Designing an antibody against a UPF0033 domain-containing protein

The target is a UPF0033 domain-containing protein from Alphaproteobacteria, possibly one domain of a longer chain.

Target sequence: MENTPNGLLDAQGLKCPLPVLRARKSIRSIEIGAMLTVLATDPAAPDDFKAFCDQAGHELISSKDVDGVITITLRRGR

Its site centres on strands bearing the hydrophobic Leu8, Leu39, Val66 and Val69. Among and around them lie charged residues: Asp10 and Lys64 on strands, Asp67 in a loop and Arg22 on a helix.

The binder is an antibody Fv, starting from: VH: QVQLKESGPGLVAPSQSLSITCTVSGFSLEKQFFHWVRQPPGKGLEWLGVILFDDIIVYNSALMSRVSISKDNSKSQVFLKMKSLQTDDTAMYYCARNLRIRGRPHFNIAYWGQGTSVTVSS VL: QAVVTQESALTTSPGETVTLTCRSSTGAVTDANNVNWVQEKPDHLFTGLIGGTSNRVPGVPARFSGSLIGDKAALTITGAQTEDEAIYFCALLLNNNYVFGGGTKLTVL

Folding the sequences together gives this model.
């Protein structure tokens, strides 16, 4: 039914490592298997989130920049 | 200039479904965020969810089992659907969109439609 | 679920400065909470005033400003006018959801 399982973090304007540090906290408030959507503007964010997902056992689903807002979607693995 | 207008059924029976359409004029949908918010009579506001780029949707977690948000870019329309309505779903329903600053869409609830009244009653 | 608390009512007079506050049950309000302020006038007319804590929506009078004061978000009206009589809501991004406060009824006498 739902198009996107539930979580949103607005990290626009934040620079490395702040978006990932906040995502680490936010992702614990959603169920395993659910997705967190992160809004970022730091160009480093896609690579930082890939590293975060690899190290923390989460899945990077997508990363797309539209008009300077990078929308990153990841799935909680554990 | 840019306008948001909600249209819905007005009256809905309990246990039935609600569909509300937000029509956007003077503006393309593809690069904006659209929120749905409701206000029960004499009460405060409740955020229902937001549709982002590429139809990524985030719902109010308390309501996500009953709420569906979608859009049709070719019709300039954003949709709210809710199922299993009860009398406490009676409210004004609003769509709203973000503010853009220097071409970048910010995550906020800046521009509001007029709202549409929905009454859930036998 | 998280609760956002606002004064239920405030009274001011034309020309005076009034500050409305917005508190979170989850802790101090910061820029991460993406504070929004919205004005409701009769009949159900909603206008966004402030987003991202302090960013005024284009067209909103300069007398409206947003800030963080202590642990709370604040909306300050410097030199209130009679047309500012309205209900003011704040909204905070908390634990993956936007949560609105109960609204503050501002009377300008």
């Amino acid at each position: 039914m739902e198009n996107t399982p539930n979580g949103l973090l607005d990290a626009q304007g934040l620079k490395c490592p702040l978006p990932v540090l906040r995502a680490r906290k936010s992702i614990r408030s959603i169920e395993i298997g659910a997705m967190l959507t992160v809004l970022a503007t730091d160009p480093a964010a896609p690579d930082d989130f890939k590293a975060f997902c690899d190290q923390a056992g989460h899945e990077l689903i997508s990363s797309k920049d539209v008009d300077g807002v990078i929308t990153i979607t990841l799935r909680r693995g554990r | 200039q840019v306008q948001l207008k909600e249209s819905g059924p007005g009256l809905v029976a309990p246990s039935q479904s609600l569909s509300i359409t937000c029509t956007v004029s003077g503006f393309s949908l593809e690069k904006q965020f659209f929120h749905w918010v409701r206000q029960p009579p004499g009460k405060g506001l409740e955020w229902l969810g937001v549709i982002l780029f590429d139809d990524i949707i985030v719902y109010n977690s308390a309501l996500m089992s009953r709420v569906s948000i979608s859009k049709d870019n070719s019709k300039s329309q954003v949709f709210l659907k809710m199922k299993s309505l009860q009398t406490d779903d009676t409210a004004m329903y609003y769509c709203a969109r973000n503010l853009r600053i220097r071409g970048r869409p910010h995550f906020n609830i800046a521009y509001w439609g007029q709202g549409t009244s929905v009454t859930v009653s036998s | 679920q998280a609760v956002v608390t606002q004064e239920s009512a405030l009274t001011t007079s034309p020309g005076e400065t009034v500050t409305l506050t917005c508190r979170s049950s989850t802790g101090a309000v910061t820029d991460a909470n993406n504070v929004n302020w919205v004005q409701e006038k009769p009949d159900h007319l909603f206008t966004g005033l402030i987003g991202g804590t302090s960013n005024r929506v284009p067209g909103v009078p300069a007398r409206f400003s947003g800030s963080l004061i202590g642990d709370k978000a604040a909306l300050t009206i410097t030199g209130a006018q009679t047309e500012d009589e309205a209900i003011y809501f704040c909204a905070l991004l908390l634990n993956n959801n936007y949560v609105f406060g109960g609204g503050t009824k501002l009377t300008v006498l």

Numbering is sequential along each chain. Every structure and outcome here is computed, and none has been measured. Each candidate makes its swaps on the best design so far, called the template.

1. Heavy-chain R104H and P105E alter CDR-H3, where Arg104 hydrogen-bonds to target Gln12 and touches Thr41 and Val69, and Pro105 also meets Val69. Is this candidate an improvement over the template? Result: No, it's a predicted step backward. No reliable pose emerges. Losing arginine's reach or proline's rigidity could be responsible, but the two cannot be separated.

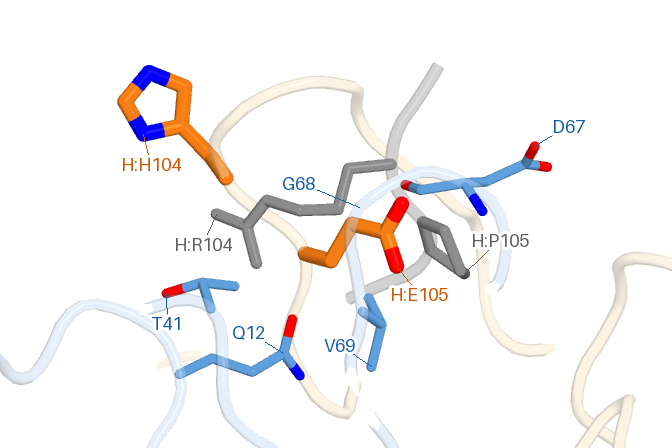
Heavy-chain R104H and P105E are laid onto the template's pose near target Gln12, Thr41 and Val69, with old side chains gray, new ones orange and target residues blue. Dashes in these pictures mark polar contacts in a single prediction; the description keeps to bonds found in a majority of the models.

2. Heavy-chain K31D reverses a charge in CDR-H1, where Lys31 rests against target Val66 and forms a salt bridge with Asp67. Is K31D harmful or helpful? Result: Harmful, according to the prediction. The complex cannot be modelled with confidence, plausibly because one carboxylate would now face another.

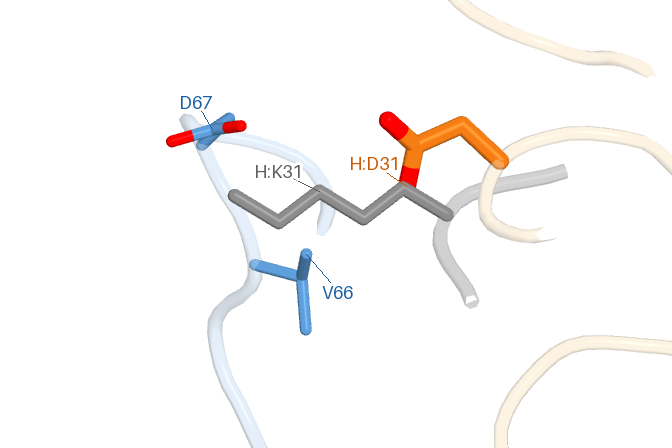
Heavy-chain K31D is shown with target Val66 and Asp67.

3. Light-chain N96Y replaces a CDR-L3 asparagine that lies against target Gly7. What is your verdict: a help, a hindrance, or neither? Result: A large predicted hindrance. The antibody finds no dependable placement. Tyrosine may be too bulky for a spot so close to the target's backbone.

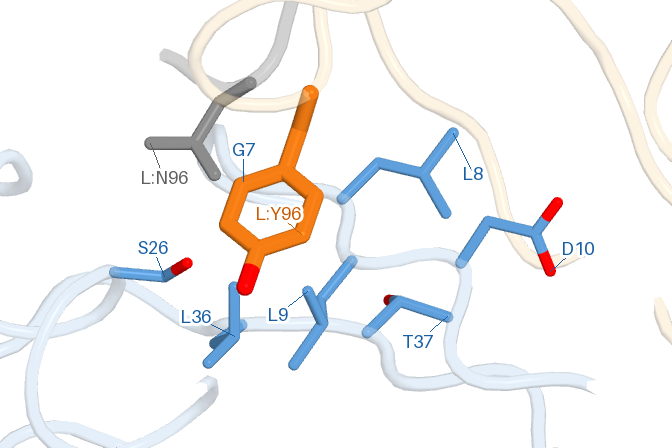
Light-chain N96Y is laid onto the template's pose near target Gly7, Leu8 and Ser26.

4. Heavy-chain Y59Q changes a CDR-H2 residue with a backbone hydrogen bond to target Asn6, while heavy-chain P105K replaces the proline beside target Val69. Does this candidate improve on the template? Result: No, it is computed to be a step backward, with an uncertain pose. Both candidates lacking Pro105 fare worse, hinting that it shapes CDR-H3, though neither changes it alone.

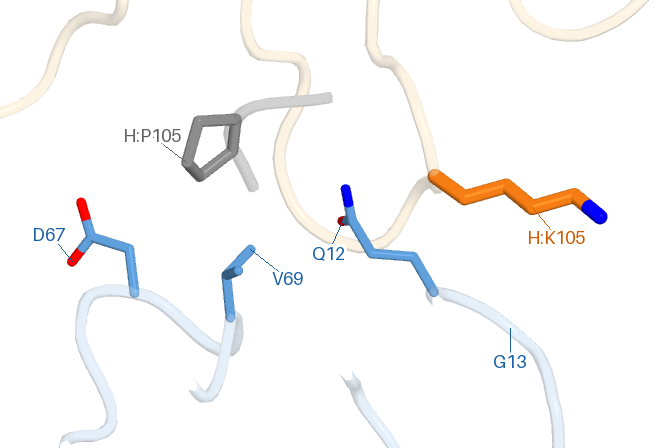
Heavy-chain P105K is laid onto the template's pose near target Gln12, Asp67 and Val69.

5. Heavy-chain F107N removes a CDR-H3 ring that contacts target Leu8 and Leu39, and light-chain N34S shortens a CDR-L1 residue hydrogen-bonded to target Asp10. Is the pair harmful or helpful? Result: Helpful, as modelled, and both swaps enter the template. Asn107 touches Leu8 and makes a backbone hydrogen bond with Asp10, while Ser34 has no stable contact. Heavy-chain His106 now meets target Gln12, which loses its bond to Arg104. Smaller side chains may let CDR-H3 settle nearer Asp10, but neither swap can be credited alone.

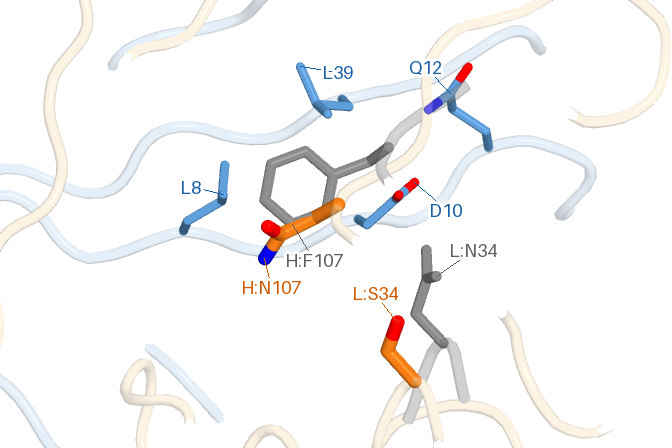
Heavy-chain F107N and light-chain N34S appear with target Leu8, Asp10, Gln12 and Leu39.

6. Light-chain A32D puts an acid in CDR-L1, where Ala32 touches target Arg22. Would you call it a help, a hindrance, or neither? Result: A large hindrance to predicted binding. No trustworthy pose appears, despite the prospect of a salt bridge. Perhaps the spot is too tight, or too near target Asp10, for a carboxylate.

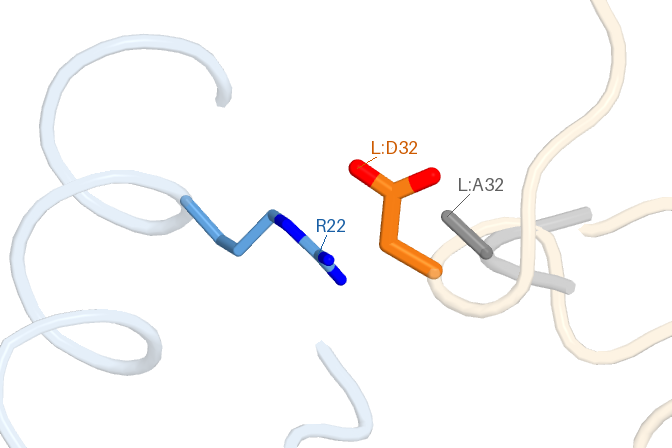
Light-chain A32D is shown with target Arg22.

7. Heavy-chain N107L replaces the asparagine beside target Leu8 and Asp10, and light-chain N95G removes a CDR-L3 side chain that only grazes target Ser29. Is this candidate an improvement? Result: No, it's predicted to be on par, so the template stays. Leu107 keeps those contacts, including the backbone hydrogen bond, and adds target Leu39. Gly95 just brushes target Gly7, Leu8 and Ser29. The bond to Asp10 apparently does not require asparagine.

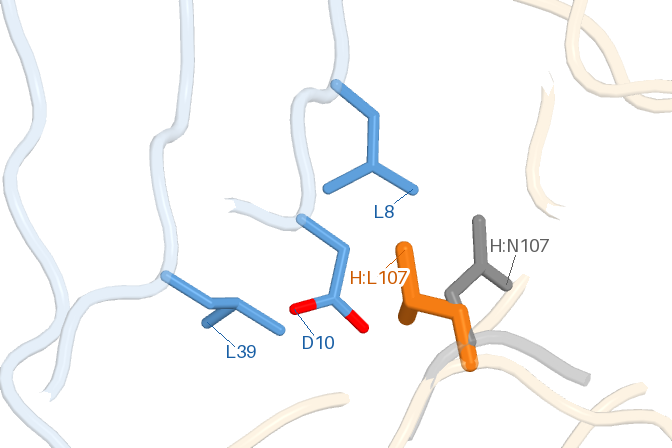
Heavy-chain N107L appears with target Leu8, Asp10 and Leu39.

8. Heavy-chain K31D is now made on the current template, whose Lys31 still forms a salt bridge with target Asp67. Is it harmful or helpful here? Result: Very harmful, by prediction. No convincing pose is found, and repulsion from Asp67 remains the likely cause.

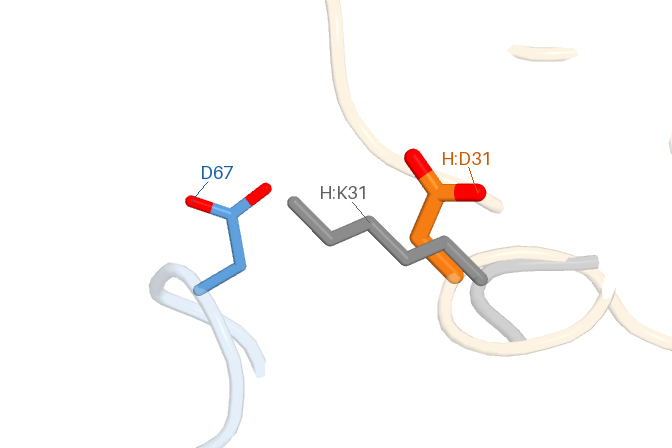
Heavy-chain K31D is shown beside target Asp67.

9. Light-chain N96A trims an asparagine that now touches target Gly7 and hydrogen-bonds to Ser29. Is that a help, a hindrance, or neither? Result: Neither, really, in the prediction, and the swap is not kept. Ala96 stays against Gly7 and trades the Ser29 bond for one between its backbone and that of target Leu8, which may compensate. Contact with target Thr37 passes from heavy-chain Ile56 to Val58.

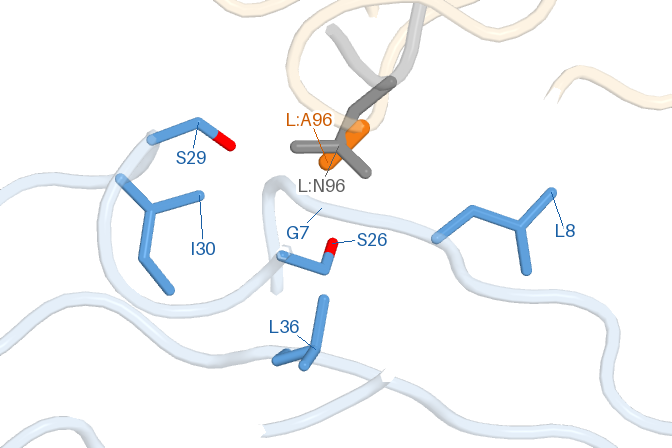
Light-chain N96A appears with target Gly7, Leu8 and Ser29.

10. Heavy-chain K31D and R104K change the lysine paired with target Asp67 and the arginine lying on target Thr41 and Val69. Does this candidate improve on the template? Result: No, it's a large predicted step backward, without a reliable pose. K31D alone does similar damage, so little can be inferred about R104K.

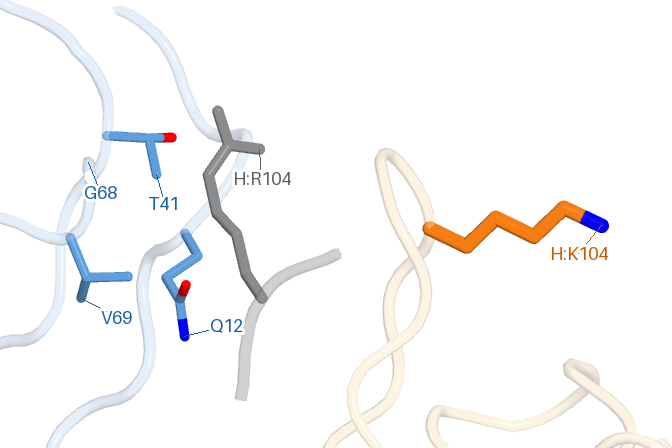
Heavy-chain R104K is laid onto the template's pose near target Gln12, Thr41 and Val69.

11. Heavy-chain D54E lengthens a CDR-H2 acid that currently has no stable contact, and light-chain N96H replaces the asparagine at target Gly7 and Ser29. Are these swaps harmful or helpful? Result: Helpful, as computed, and both join the template. His96 keeps the Gly7 contact and Ser29 bond, reaches target Ile30 and Ser26, and hydrogen-bonds to the Ser26 backbone. Glu54 skims target Lys64 and Val66, while heavy-chain Lys31 loses its salt bridge. Histidine, smaller than tyrosine, may fit between strand and helix, although its contribution is not isolated.

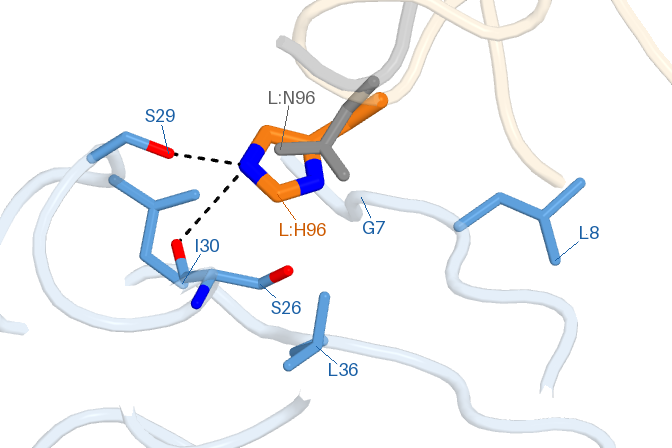
Light-chain N96H is shown with target Gly7, Ser26, Ser29 and Ile30.

12. Heavy-chain F53L replaces a CDR-H2 ring resting on target Val66 and Val69. What is your verdict: a help, a hindrance, or neither? Result: A large predicted help, and this candidate becomes the template. Leu53 touches the same valines. Nearby, heavy-chain Glu54 settles against Val66, Ile56 meets target Thr71, and Lys31 regains the salt bridge to target Asp67 as Arg100 loses its own. The smaller hydrophobic side chain probably lets its neighbours sit closer to the strands.

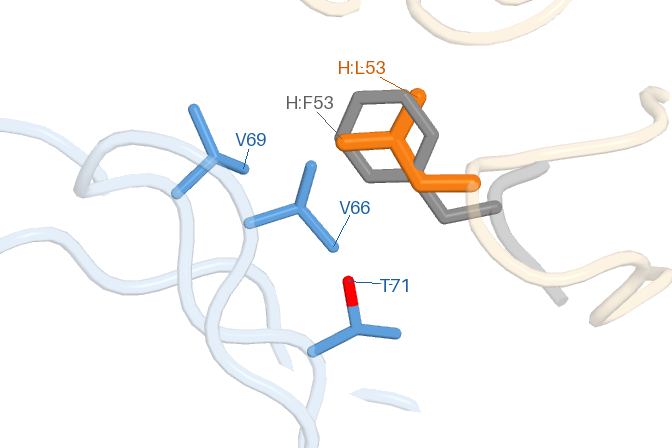
Heavy-chain F53L appears with target Val66, Val69 and Thr71.

13. Heavy-chain I56V shortens a CDR-H2 residue touching target Thr37 and Thr71, and light-chain Y98W enlarges a CDR-L3 residue with no lasting target contact. Is this candidate an improvement? Result: No, it is modelled as a large step backward. Val56 keeps both threonines and Trp98 stays off the target. Light-chain Leu93 and His96 lose target Leu8, which meets heavy-chain Leu52 and Asn107 instead, and heavy-chain Pro105 gains a backbone hydrogen bond to target Gln12. Tryptophan's bulk may displace CDR-L3, though it is not tested alone.

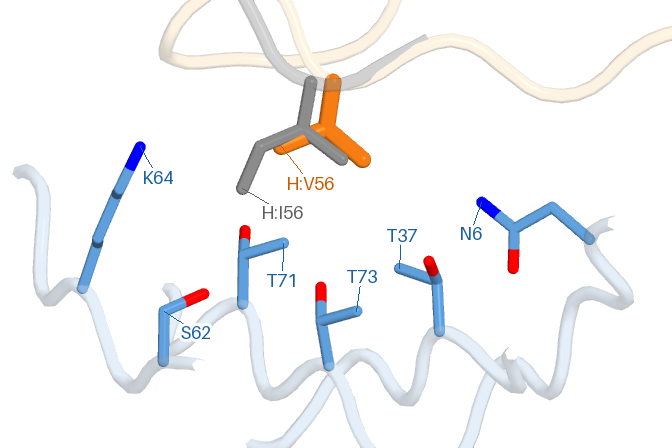
Heavy-chain I56V is shown with target Thr37, Lys64 and Thr71.

14. Heavy-chain K31D is made on the Leu53 template, where Lys31 touches target Val66 and pairs with Asp67. Is it harmful or helpful in this setting? Result: Very harmful to predicted binding. Asp31 holds no stable contact. Heavy-chain Ile57 and Val58 also lose target Asn6, although Met64 picks it up. Since candidate 11 improves without the salt bridge, repulsion probably matters beyond the loss of that pairing.

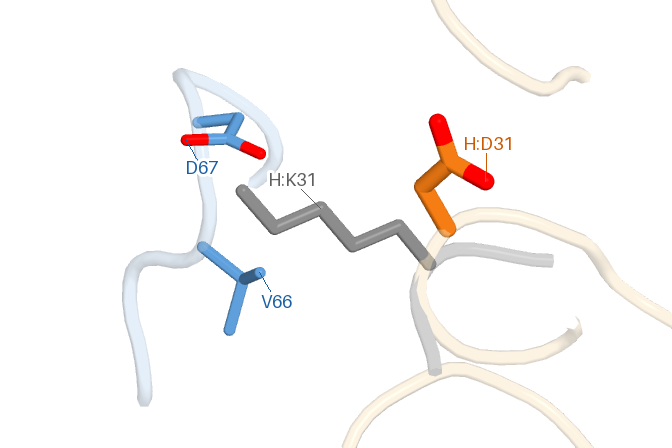
Heavy-chain K31D appears with target Val66 and Asp67.

15. Heavy-chain I56V, at target Thr37 and Thr71, is paired with light-chain V29I, at a CDR-L1 position with no regular target contact. Is this a help, a hindrance, or neither? Result: Neither, really, as predicted, so the template stands. Val56 keeps both threonines and adds target Lys64, which also gains a backbone hydrogen bond with heavy-chain Glu54. Ile29 stays off the target. Valine seems tolerated, making Y98W the likelier problem in candidate 13.

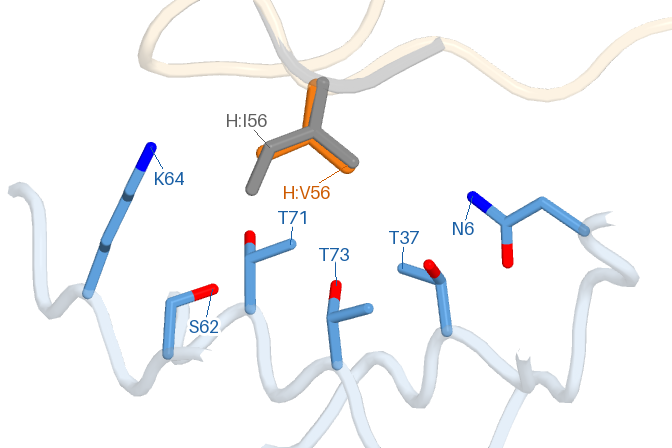
Heavy-chain I56V appears beside target Thr37, Lys64 and Thr71.

The best design is candidate 12, carrying heavy-chain F53L, D54E and F107N with light-chain N34S and N96H. It is predicted to bind far better than the start, and its interface is modelled with confidence.

Final sequence: VH: QVQLKESGPGLVAPSQSLSITCTVSGFSLEKQFFHWVRQPPGKGLEWLGVILLEDIIVYNSALMSRVSISKDNSKSQVFLKMKSLQTDDTAMYYCARNLRIRGRPHNNIAYWGQGTSVTVSS VL: QAVVTQESALTTSPGETVTLTCRSSTGAVTDANSVNWVQEKPDHLFTGLIGGTSNRVPGVPARFSGSLIGDKAALTITGAQTEDEAIYFCALLLNHNYVFGGGTKLTVL

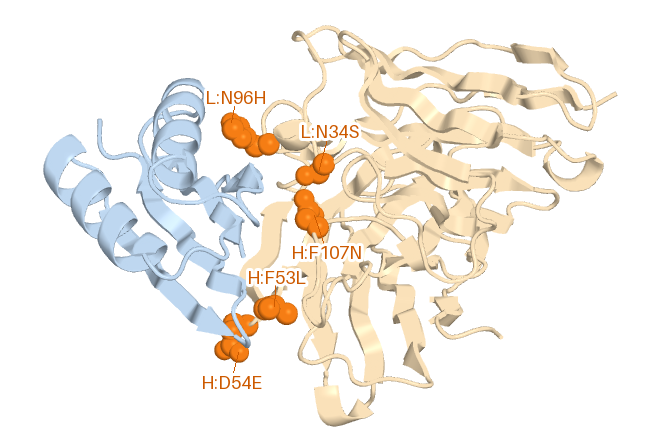
The whole final complex shows the target in pale blue, the binder in pale orange and the side chains that differ from the start as orange spheres.

On the heavy chain, the predictions favor leucine over phenylalanine at 53, against target Val66 and Val69, and lysine at 31, facing Asp67. Position 56 seems to accept isoleucine or valine over target Thr37 and Thr71, and 107 asparagine or leucine near Leu39. Arg104 and Pro105, both against target Val69, are best retained, though the evidence comes only from paired swaps.

On the light chain, they favor histidine at 96, spanning target Leu8 and the helix at Ser26 and Ser29, together with heavy-chain Glu54. Ser34, favored together with heavy-chain Asn107, hydrogen-bonds to target Asp10 in the final model, while light-chain Leu93 covers Leu8. The predictions argue against aspartate at heavy-chain 31 or light-chain 32, tyrosine at light-chain 96 and, probably, tryptophan at light-chain 98.